A glutamate projects from one helix of the target, a charged side chain among leucines and an isoleucine. The target is a transporter from Betaproteobacteria, possibly just one domain of it, and the binder is a nanobody of 122 residues, numbered sequentially along its chain.

Target sequence: MTAPQPNNPLHGLTLEQILVRLVDRLGWAALGRRVSIRCFNHEPSIASSLKFLRRTPWARAQVEALYLDTLPQPGEVDAEARIRVPRSKIDP

Starting nanobody: EVQLQASGGGLVQAGGSLRLSCAASGSSFTALRMAWYRQSPGKERELVAKSSIIENTVADSVKGRFTISNDAAKNTVDLQMNSLKPEDTAVYYCNARAISRSGGYYNVEDVWGQGTQVTVSS

The predicted pose of the binder on its target:
Amino acid sequence: MTAPQPNNPLHGLTLEQILVRLVDRLGWAALGRRVSIRCFNHEPSIASSLKFLRRTPWARAQVEALYLDTLPQPGEVDAEARIRVPRSKIDP
Amino acid sequence: EVQLQASGGGLVQAGGSLRLSCAASGSSFTALRMAWYRQSPGKERELVAKSSIIENTVADSVKGRFTISNDAAKNTVDLQMNSLKPEDTAVYYCNARAISRSGGYYNVEDVWGQGTQVTVSS
């Protein structure tokens, strides 16, 4: 990246923000089916999931991959982002 | 810097098969998702298939005919194209979404390979 850093929807996000957005979009049940870790399927919460993800690189990688997969692909219109997430926070 | 090299395109008769391959290289490459796109003249670039550690998906228009496979150890993604039709004629592009984490914040970028021409004759 050679230009001033833009507020890209994937730049400047924390793991917590990614997780909150995934739970909002999918719900815990679907999230747990797509990423097979115990804390998504057994008394799930943002706090317990963050604690586990922060110290578990393999699980964190799956969450990150899932988040990117749920976003519009390059060149697609992001209708869901307009409904759920302000454009200015995820604007590439 | 990450670079993508796509190969395997060419001319094939309708009903034939081709296998495209995309290799990623770079000192710090970690791809979360690899994808194939295609673009025909006068049309928008469209997603054909994507692959990640979570799942593989192909576009409805190629279901049953195209298969995507991923080899994370080799940093390659292949697109097996069977039962090709003239409508599949396009320039095919490989794309990778790579991620890095710095100071608790994510940096994500899309990297594009050069296109490879696939031409399906009747």
């Amino acid at each position: 990246m050679t230009a001033p850093q833009p507020n890209n929807p994937l730049h400047g996000l924390t793991l917590e923000q990614i997780l909150v957005r995934l739970v909002d979009r999918l719900g815990w049940a679907a999230l747990g089916r797509r990423v097979s870790i115990r804390c998504f399927n057994h008394e799930p919460s943002i706090a317990s999931s963050l604690k586990f993800l922060r110290r578990t690189p393999w699980a964190r990688a799956q969450v990150e991959a899932l988040y990117l997969d749920t976003l519009p692909q390059p060149g697609e219109v992001d209708a869901e982002a307009r409904i759920r997430v302000p454009r200015s926070k995820i604007d590439p | 810097e990450v670079q993508l090299q796509a190969s395997g395109g060419g001319l094939v008769q309708a009903g034939g098969s081709l296998r495209l391959s995309c290799a990623a290289s770079g000192s710090s490459f970690t791809a979360l998702r690899m994808a194939w796109y295609r673009q025909s003249p006068g049309k928008e670039r469209e997603l054909v298939a994507k692959s990640s550690i979570i799942e593989n998906t192909v576009a409805d228009s190629v279901k049953g005919r195209f298969t995507i496979s991923n080899d994370a150890a080799k940093n390659t993604v292949d697109l097996q194209m069977n039962s090709l039709k003239p409508e599949d004629t396009a320039v095919y592009y490989c794309n990778a979404r790579a991620i890095s984490r710095s100071g608790g914040y994510y940096n994500v970028e899309d990297v594009w390979g050069q296109g490879t021409q696939v031409t399906v004759s009747s």

Every structure and binding effect described here is inferred by computation, not observed.

That glutamate is the target's E64, on a helix that continues through L68 and D69, with loops around L13 and P74 completing the site. Each trial makes two swaps in the baseline, the best design so far, and they are carried forward only if the prediction improves.

## Trial 1: Positions 97 and 101

Changing R to E at position 97 and R to E at position 101, both in CDR3, seems to hurt predicted binding badly. The binder's R97 rests on the target's L68 and P74 and hydrogen-bonds to the P72 backbone, a bond glutamate cannot donate. That may outweigh removing repulsion between binder R101 and target R60, but the variant has no reliable pose to inspect.

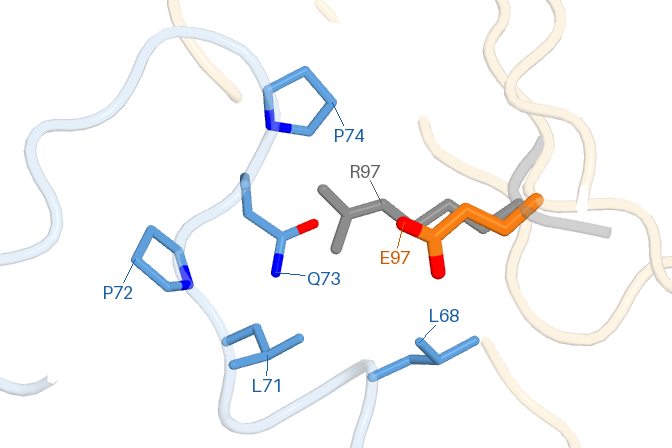
R to E at position 97, overlaid on the earlier pose near target L68, P72 and P74, with the old side chain gray, the new one orange and target residues blue. In every panel, a dashed line is a polar contact in that particular model; the text follows the consensus of the predictions, so the two can differ.

## Trial 2: Positions 33 and 55

In simulations, the variant with R to H at position 33 (CDR1) and E to M at position 55 (CDR2) binds about as favorably as the baseline. Position 33 trades a hydrogen bond to the target's Q73 for one to D69. Methionine gives up a salt bridge with the target's R34 but removes a negative charge beside D69, so gains and losses may cancel.

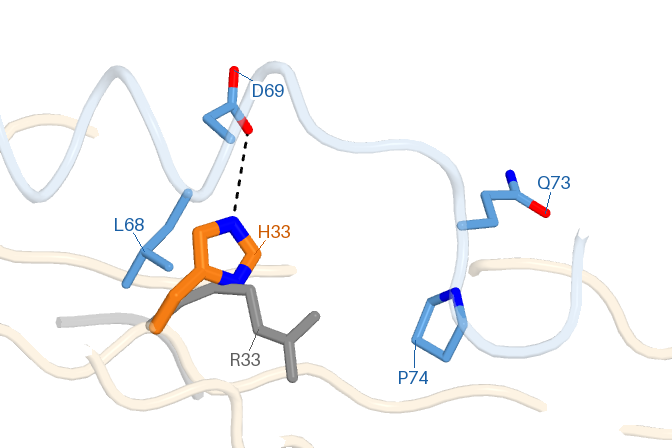
R to H at position 33, with target L68, D69 and Q73.

## Trial 3: Positions 30 and 99

With T to S at position 30 (CDR1) and I to L at position 99 (CDR3), the binder is predicted to engage the target more strongly. Serine adds a hydrogen bond to the target's E64, and leucine reaches beyond E64 to I18 and L68, plausibly fitting that hydrophobic patch better. The pose shifts, breaking the salt bridges of binder K50 and E55. This becomes the baseline.

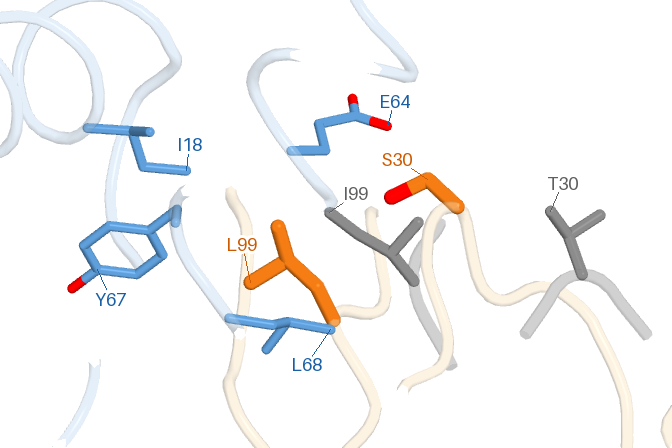
I to L at position 99 and T to S at position 30, with target I18, E64 and L68.

## Trial 4: Positions 31 and 105

Where A to V at position 31 (CDR1) and Y to H at position 105 (CDR3) are made, predicted affinity falls sharply. Histidine keeps tyrosine's contacts with the target's G12 and T14, while valine spreads from E64 onto A61 and A65. Its bulk may displace the binder, whose S52 loses a hydrogen bond to target D69 as the pose shifts.

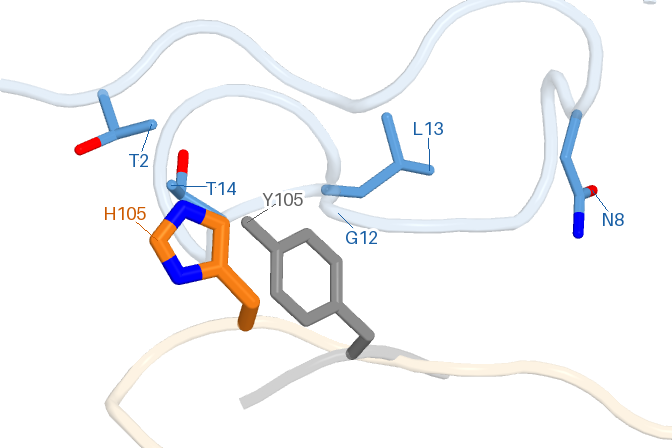
Y to H at position 105, with target G12, L13 and T14.

## Trial 5: Positions 30 and 50

Following S to K at position 30 and K to Y at position 50 (CDR2), the binder is expected to bind less tightly. Lysine, despite its complementary charge, makes no lasting contact where serine hydrogen-bonds to the target's E64. Position 50 only grazes target D69 either way, so the lost bond and a shifted pose are the likelier causes.

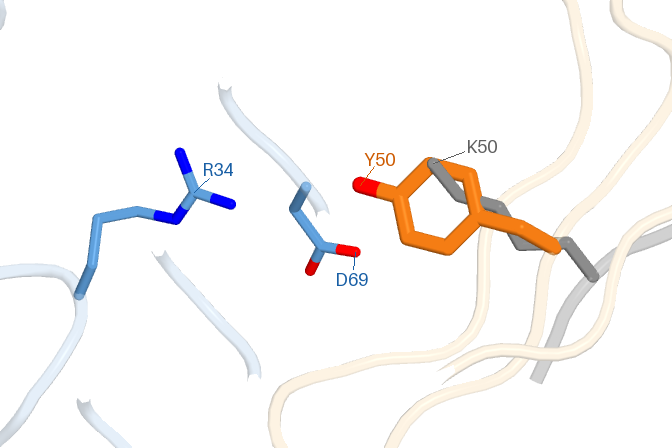
K to Y at position 50, with target R34 and D69.

## Trial 6: Positions 97 and 110

Changing R to I at position 97 and D to I at position 110, both in CDR3, seems to help predicted binding. The binder's I97 gives up the bond to the target's P72 backbone and makes only light contact, while I110 replaces a charge against target P74 with hydrocarbon. In the shifted pose, binder R33 bonds to the target backbone at L71 and P72, perhaps taking over from the departed arginine. This becomes the baseline.

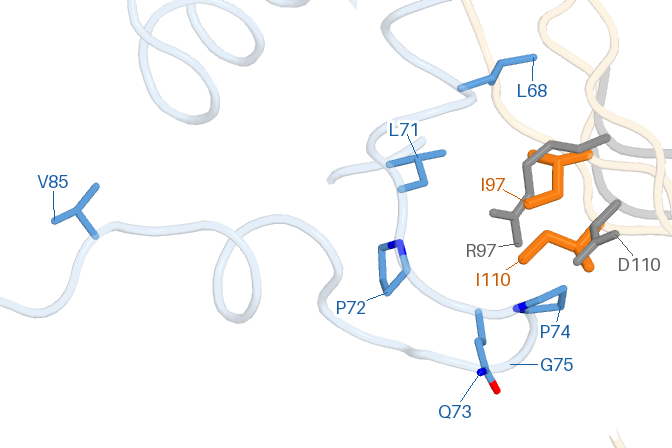
R to I at position 97 and D to I at position 110, with target L71, P72 and P74.

## Trial 7: Positions 99 and 105

In simulations, the variant with L to I at position 99 and Y to I at position 105 binds about as favorably as the baseline. Position 99 keeps the target's L68 but loses I18 and E64, and position 105 keeps only G12. New packing by binder A31 and L47 may compensate. The result cautions against crediting leucine alone for trial 3.

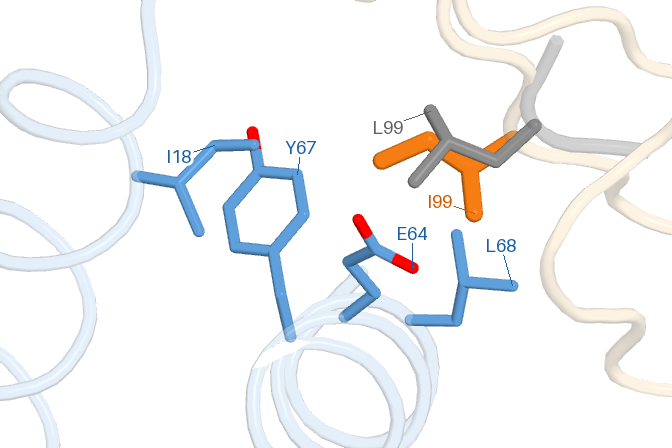
L to I at position 99, with target I18, E64 and L68.

## Trial 8: Positions 32 and 33

With L to F at position 32 and R to H at position 33, both in CDR1, the binder is predicted to engage the target less strongly. Phenylalanine loses leucine's faint contact with the target's L68. Histidine bonds to target A65 and D69 but cannot reproduce arginine's backbone bonds from L68 to P72. The baseline of trial 2 lacks that network, which may explain why histidine is tolerated there.

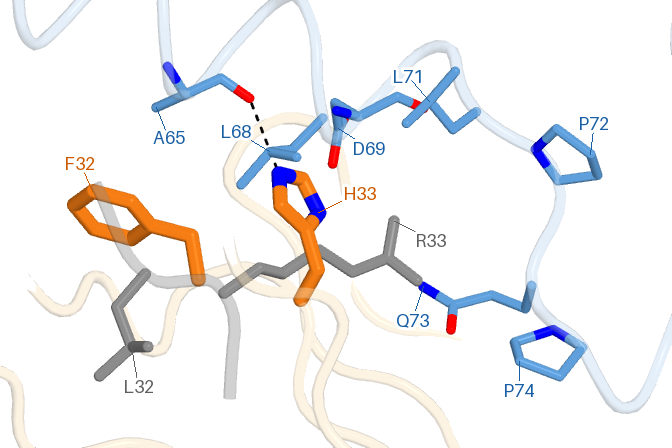
R to H at position 33 and L to F at position 32, with target L68, D69, L71 and P72.

## Trial 9: Positions 54 and 105

Where I to L at position 54 (CDR2) and Y to V at position 105 are made, predicted affinity is essentially preserved. Leucine lies against the target's R34 and L66 just as its isomer does. Valine keeps target G12 and loses T14, suggesting that the aromatic ring adds little.

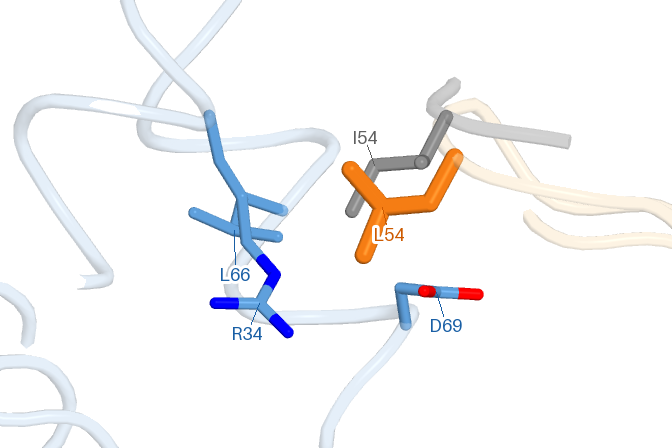
I to L at position 54, with target R34, L66 and D69.

## Trial 10: Positions 53 and 97

Following I to T at position 53 (CDR2) and I to M at position 97, the binder is expected to bind more tightly. Position 53 leaves the target's Q62, A65 and L66 to hydrogen-bond to D69 through both hydroxyl and backbone, although binder S52 loses its own bond there. Flexible methionine settles against target L71 and V85, where isoleucine makes only glancing contacts. Either swap could supply the gain, and this becomes the baseline.

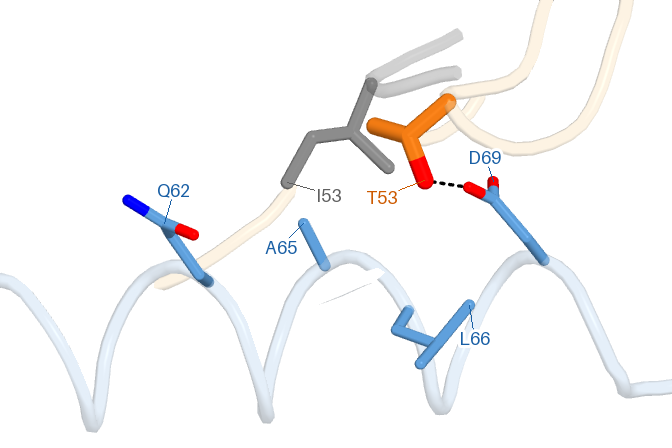
I to T at position 53, with target Q62, A65, L66 and D69.

## Trial 11: Positions 54 and 105

Changing I to H at position 54 and Y to H at position 105 seems to do little to predicted binding. Position 54 moves from the target's L66 and D69 to R34, and position 105 keeps only G12. Histidine's tolerance at 105 here points toward the valine at 31 as the trouble in trial 4, though the baselines differ.

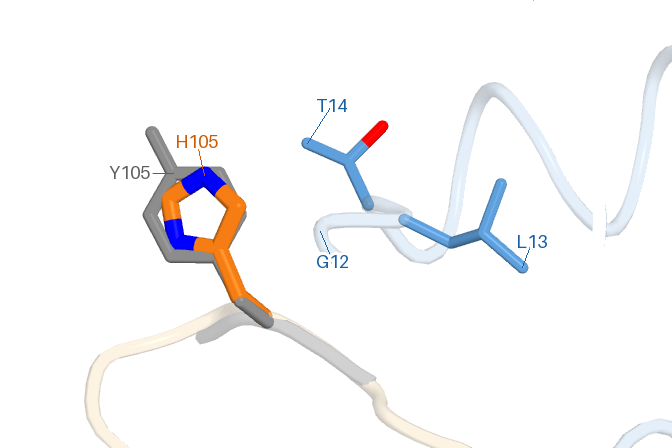
Y to H at position 105, with target G12, L13 and T14.

## Trial 12: Positions 33 and 106

In simulations, the variant with R to H at position 33 and Y to N at position 106 (CDR3) binds far less favorably than the baseline. The binder's Y106 lies across the target's L13, T14, L15, I18 and E64, and hydrogen-bonds to E64. Asparagine bonds to target L13 and R60 but packs only against I18, probably being too small to fill the space. Histidine also forfeits the backbone bonds of binder R33.

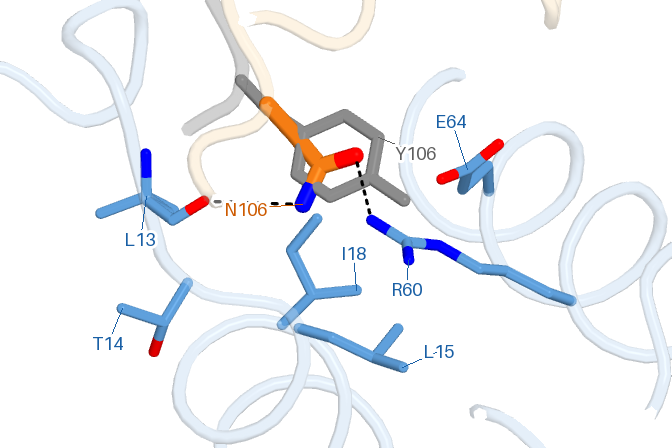
Y to N at position 106, with target L13, I18, R60 and E64.

## Trial 13: Positions 30 and 106

With S to Q at position 30 and Y to F at position 106, the binder is predicted to engage the target much less strongly. Phenylalanine keeps tyrosine's packing and backbone bonds, and glutamine still touches the target's E64, but neither hydrogen-bonds to it. Covering a carboxylate while removing its hydroxyl partners is a likely source of the penalty.

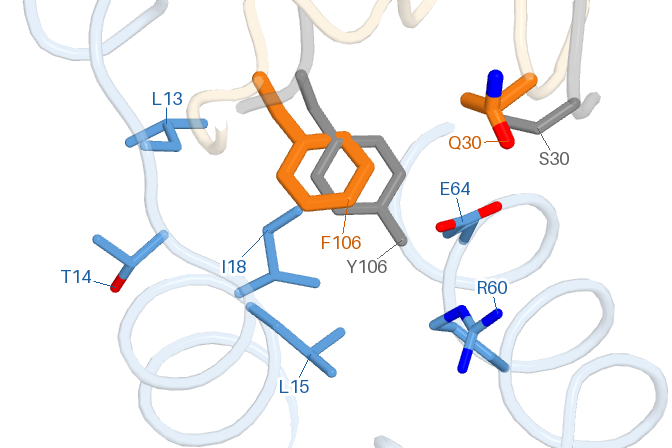
Y to F at position 106 and S to Q at position 30, with target L15, I18 and E64.

## Trial 14: Positions 30 and 99

Where S to T at position 30 and L to R at position 99 are made, predicted affinity drops steeply. No trustworthy pose emerges to explain it. Threonine is the starting residue and keeps a hydroxyl, so suspicion falls on arginine, which brings bulk and charge to the place where leucine meets the target's E64 and L68.

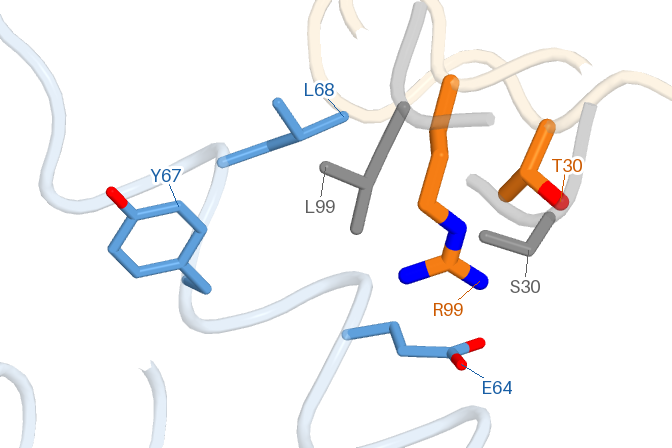
L to R at position 99 and S to T at position 30, overlaid on the earlier pose near target E64, Y67 and L68.

## Trial 15: Positions 106 and 108

Following Y to F at position 106 and V to P at position 108 (CDR3), the binder is expected to bind less tightly. Phenylalanine again lacks the bond to the target's E64. Proline, with no amide hydrogen, loses valine's backbone bond to target L10 and trades L10 and L68 for L71. The decline is milder than in trial 13, hinting that the swap at position 30 contributes there.

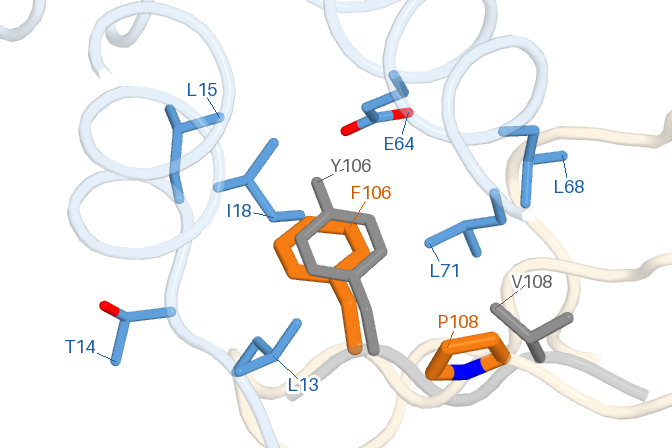
Y to F at position 106 and V to P at position 108, with target I18, E64, L68 and L71.

## Trial 16: Positions 32 and 107

Changing L to I at position 32 and N to E at position 107 (CDR3) seems to leave predicted binding about the same. Either residue at 32 merely brushes the target's L68. Glutamate retains asparagine's hydrogen bonds to target H11 and the G12 backbone, which probably explains why the new charge is tolerated.

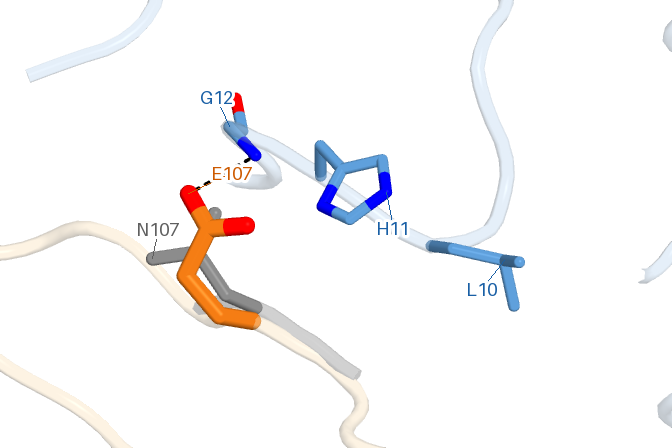
N to E at position 107, with target L10, H11 and G12.

## Trial 17: Positions 106 and 107

In simulations, the variant with Y to A at position 106 and N to G at position 107 binds far less favorably than the baseline. The ring's packing disappears, as do the hydrogen bonds to the target's H11, G12, L13 and E64. Even the backbone pairing goes, suggesting that these side chains hold CDR3 in register with the target loop.

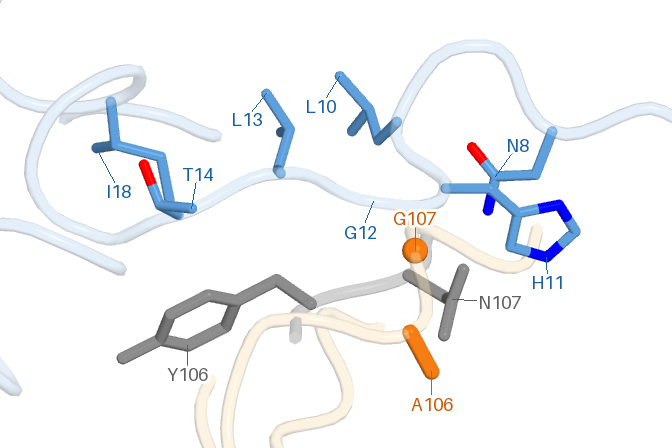
Y to A at position 106 and N to G at position 107, with target H11, G12, L13 and I18.

## Trial 18: Positions 33 and 106

With R to M at position 33 and Y to K at position 106, the binder is predicted to engage the target much less strongly. The pose is too uncertain to read. Methionine cannot donate arginine's bonds to the target backbone, and lysine is presumably a poor substitute for a ring against target L15 and I18.

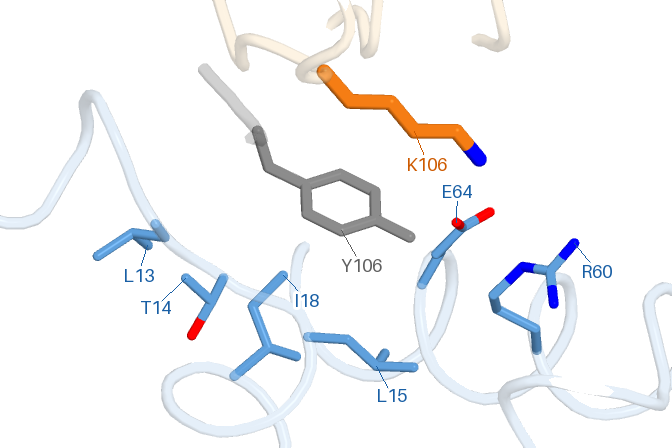
Y to K at position 106, overlaid on the earlier pose near target L15, I18, R60 and E64.

## Trial 19: Positions 33 and 106

Where R to K at position 33 and Y to D at position 106 are made, predicted affinity slips. Lysine keeps bonds to the target backbone at L68 and L71 but loses P72. Aspartate preserves the backbone pairing and forms a salt bridge with target R60, yet covers less surface and puts a negative charge beside E64. These partial replacements may cushion the loss.

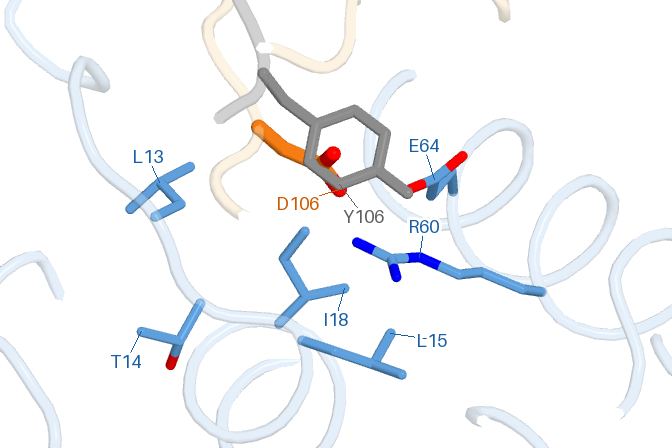
Y to D at position 106, with target L13, I18, R60 and E64.

## The resulting design

The overall best comes from trial 10 and is predicted to bind far better than the start, with a confidently modelled interface. Its new residues are S30, T53, M97, L99 and I110.

Final nanobody: EVQLQASGGGLVQAGGSLRLSCAASGSSFSALRMAWYRQSPGKERELVAKSSTIENTVADSVKGRFTISNDAAKNTVDLQMNSLKPEDTAVYYCNAMALSRSGGYYNVEIVWGQGTQVTVSS

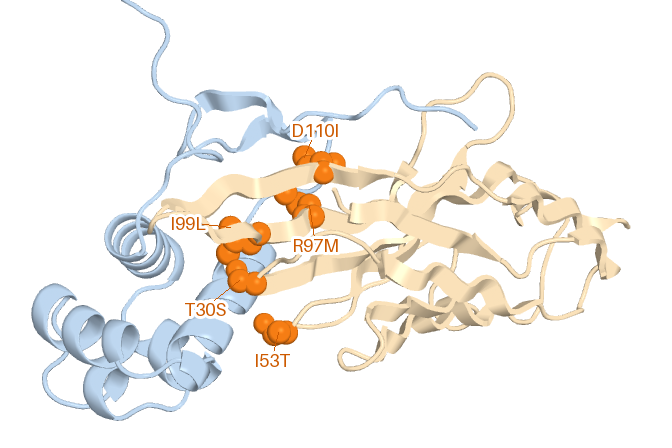
The final complex, with the target pale blue, the binder pale orange and side chains that differ from the start as orange spheres.

## What the target wants

Because swaps come in pairs, each position's role remains an inference. The predictions favor hydroxyl partners for the target's E64: serine at binder position 30 and tyrosine at 106, whose ring also covers target L13 to L15 and I18. Beside it, they favor valine at 108 and a hydrogen-bonding residue at 107 to follow the target's loop from L10 to G12.

Further along the site, they favor arginine at 33 for the target backbone around L71, threonine at 53 for target D69, and hydrophobic side chains at 97, 99 and 110 for target L68, L71, P74 and V85. Binder positions 54 and 105 appear permissive.

The predictions disfavor replacing the binder's Y106 or, once its backbone bonds form, R33. They also argue against extra bulk at 31, proline at 108, and charges placed simply to complement the target, such as lysine at 30 or arginine at 99.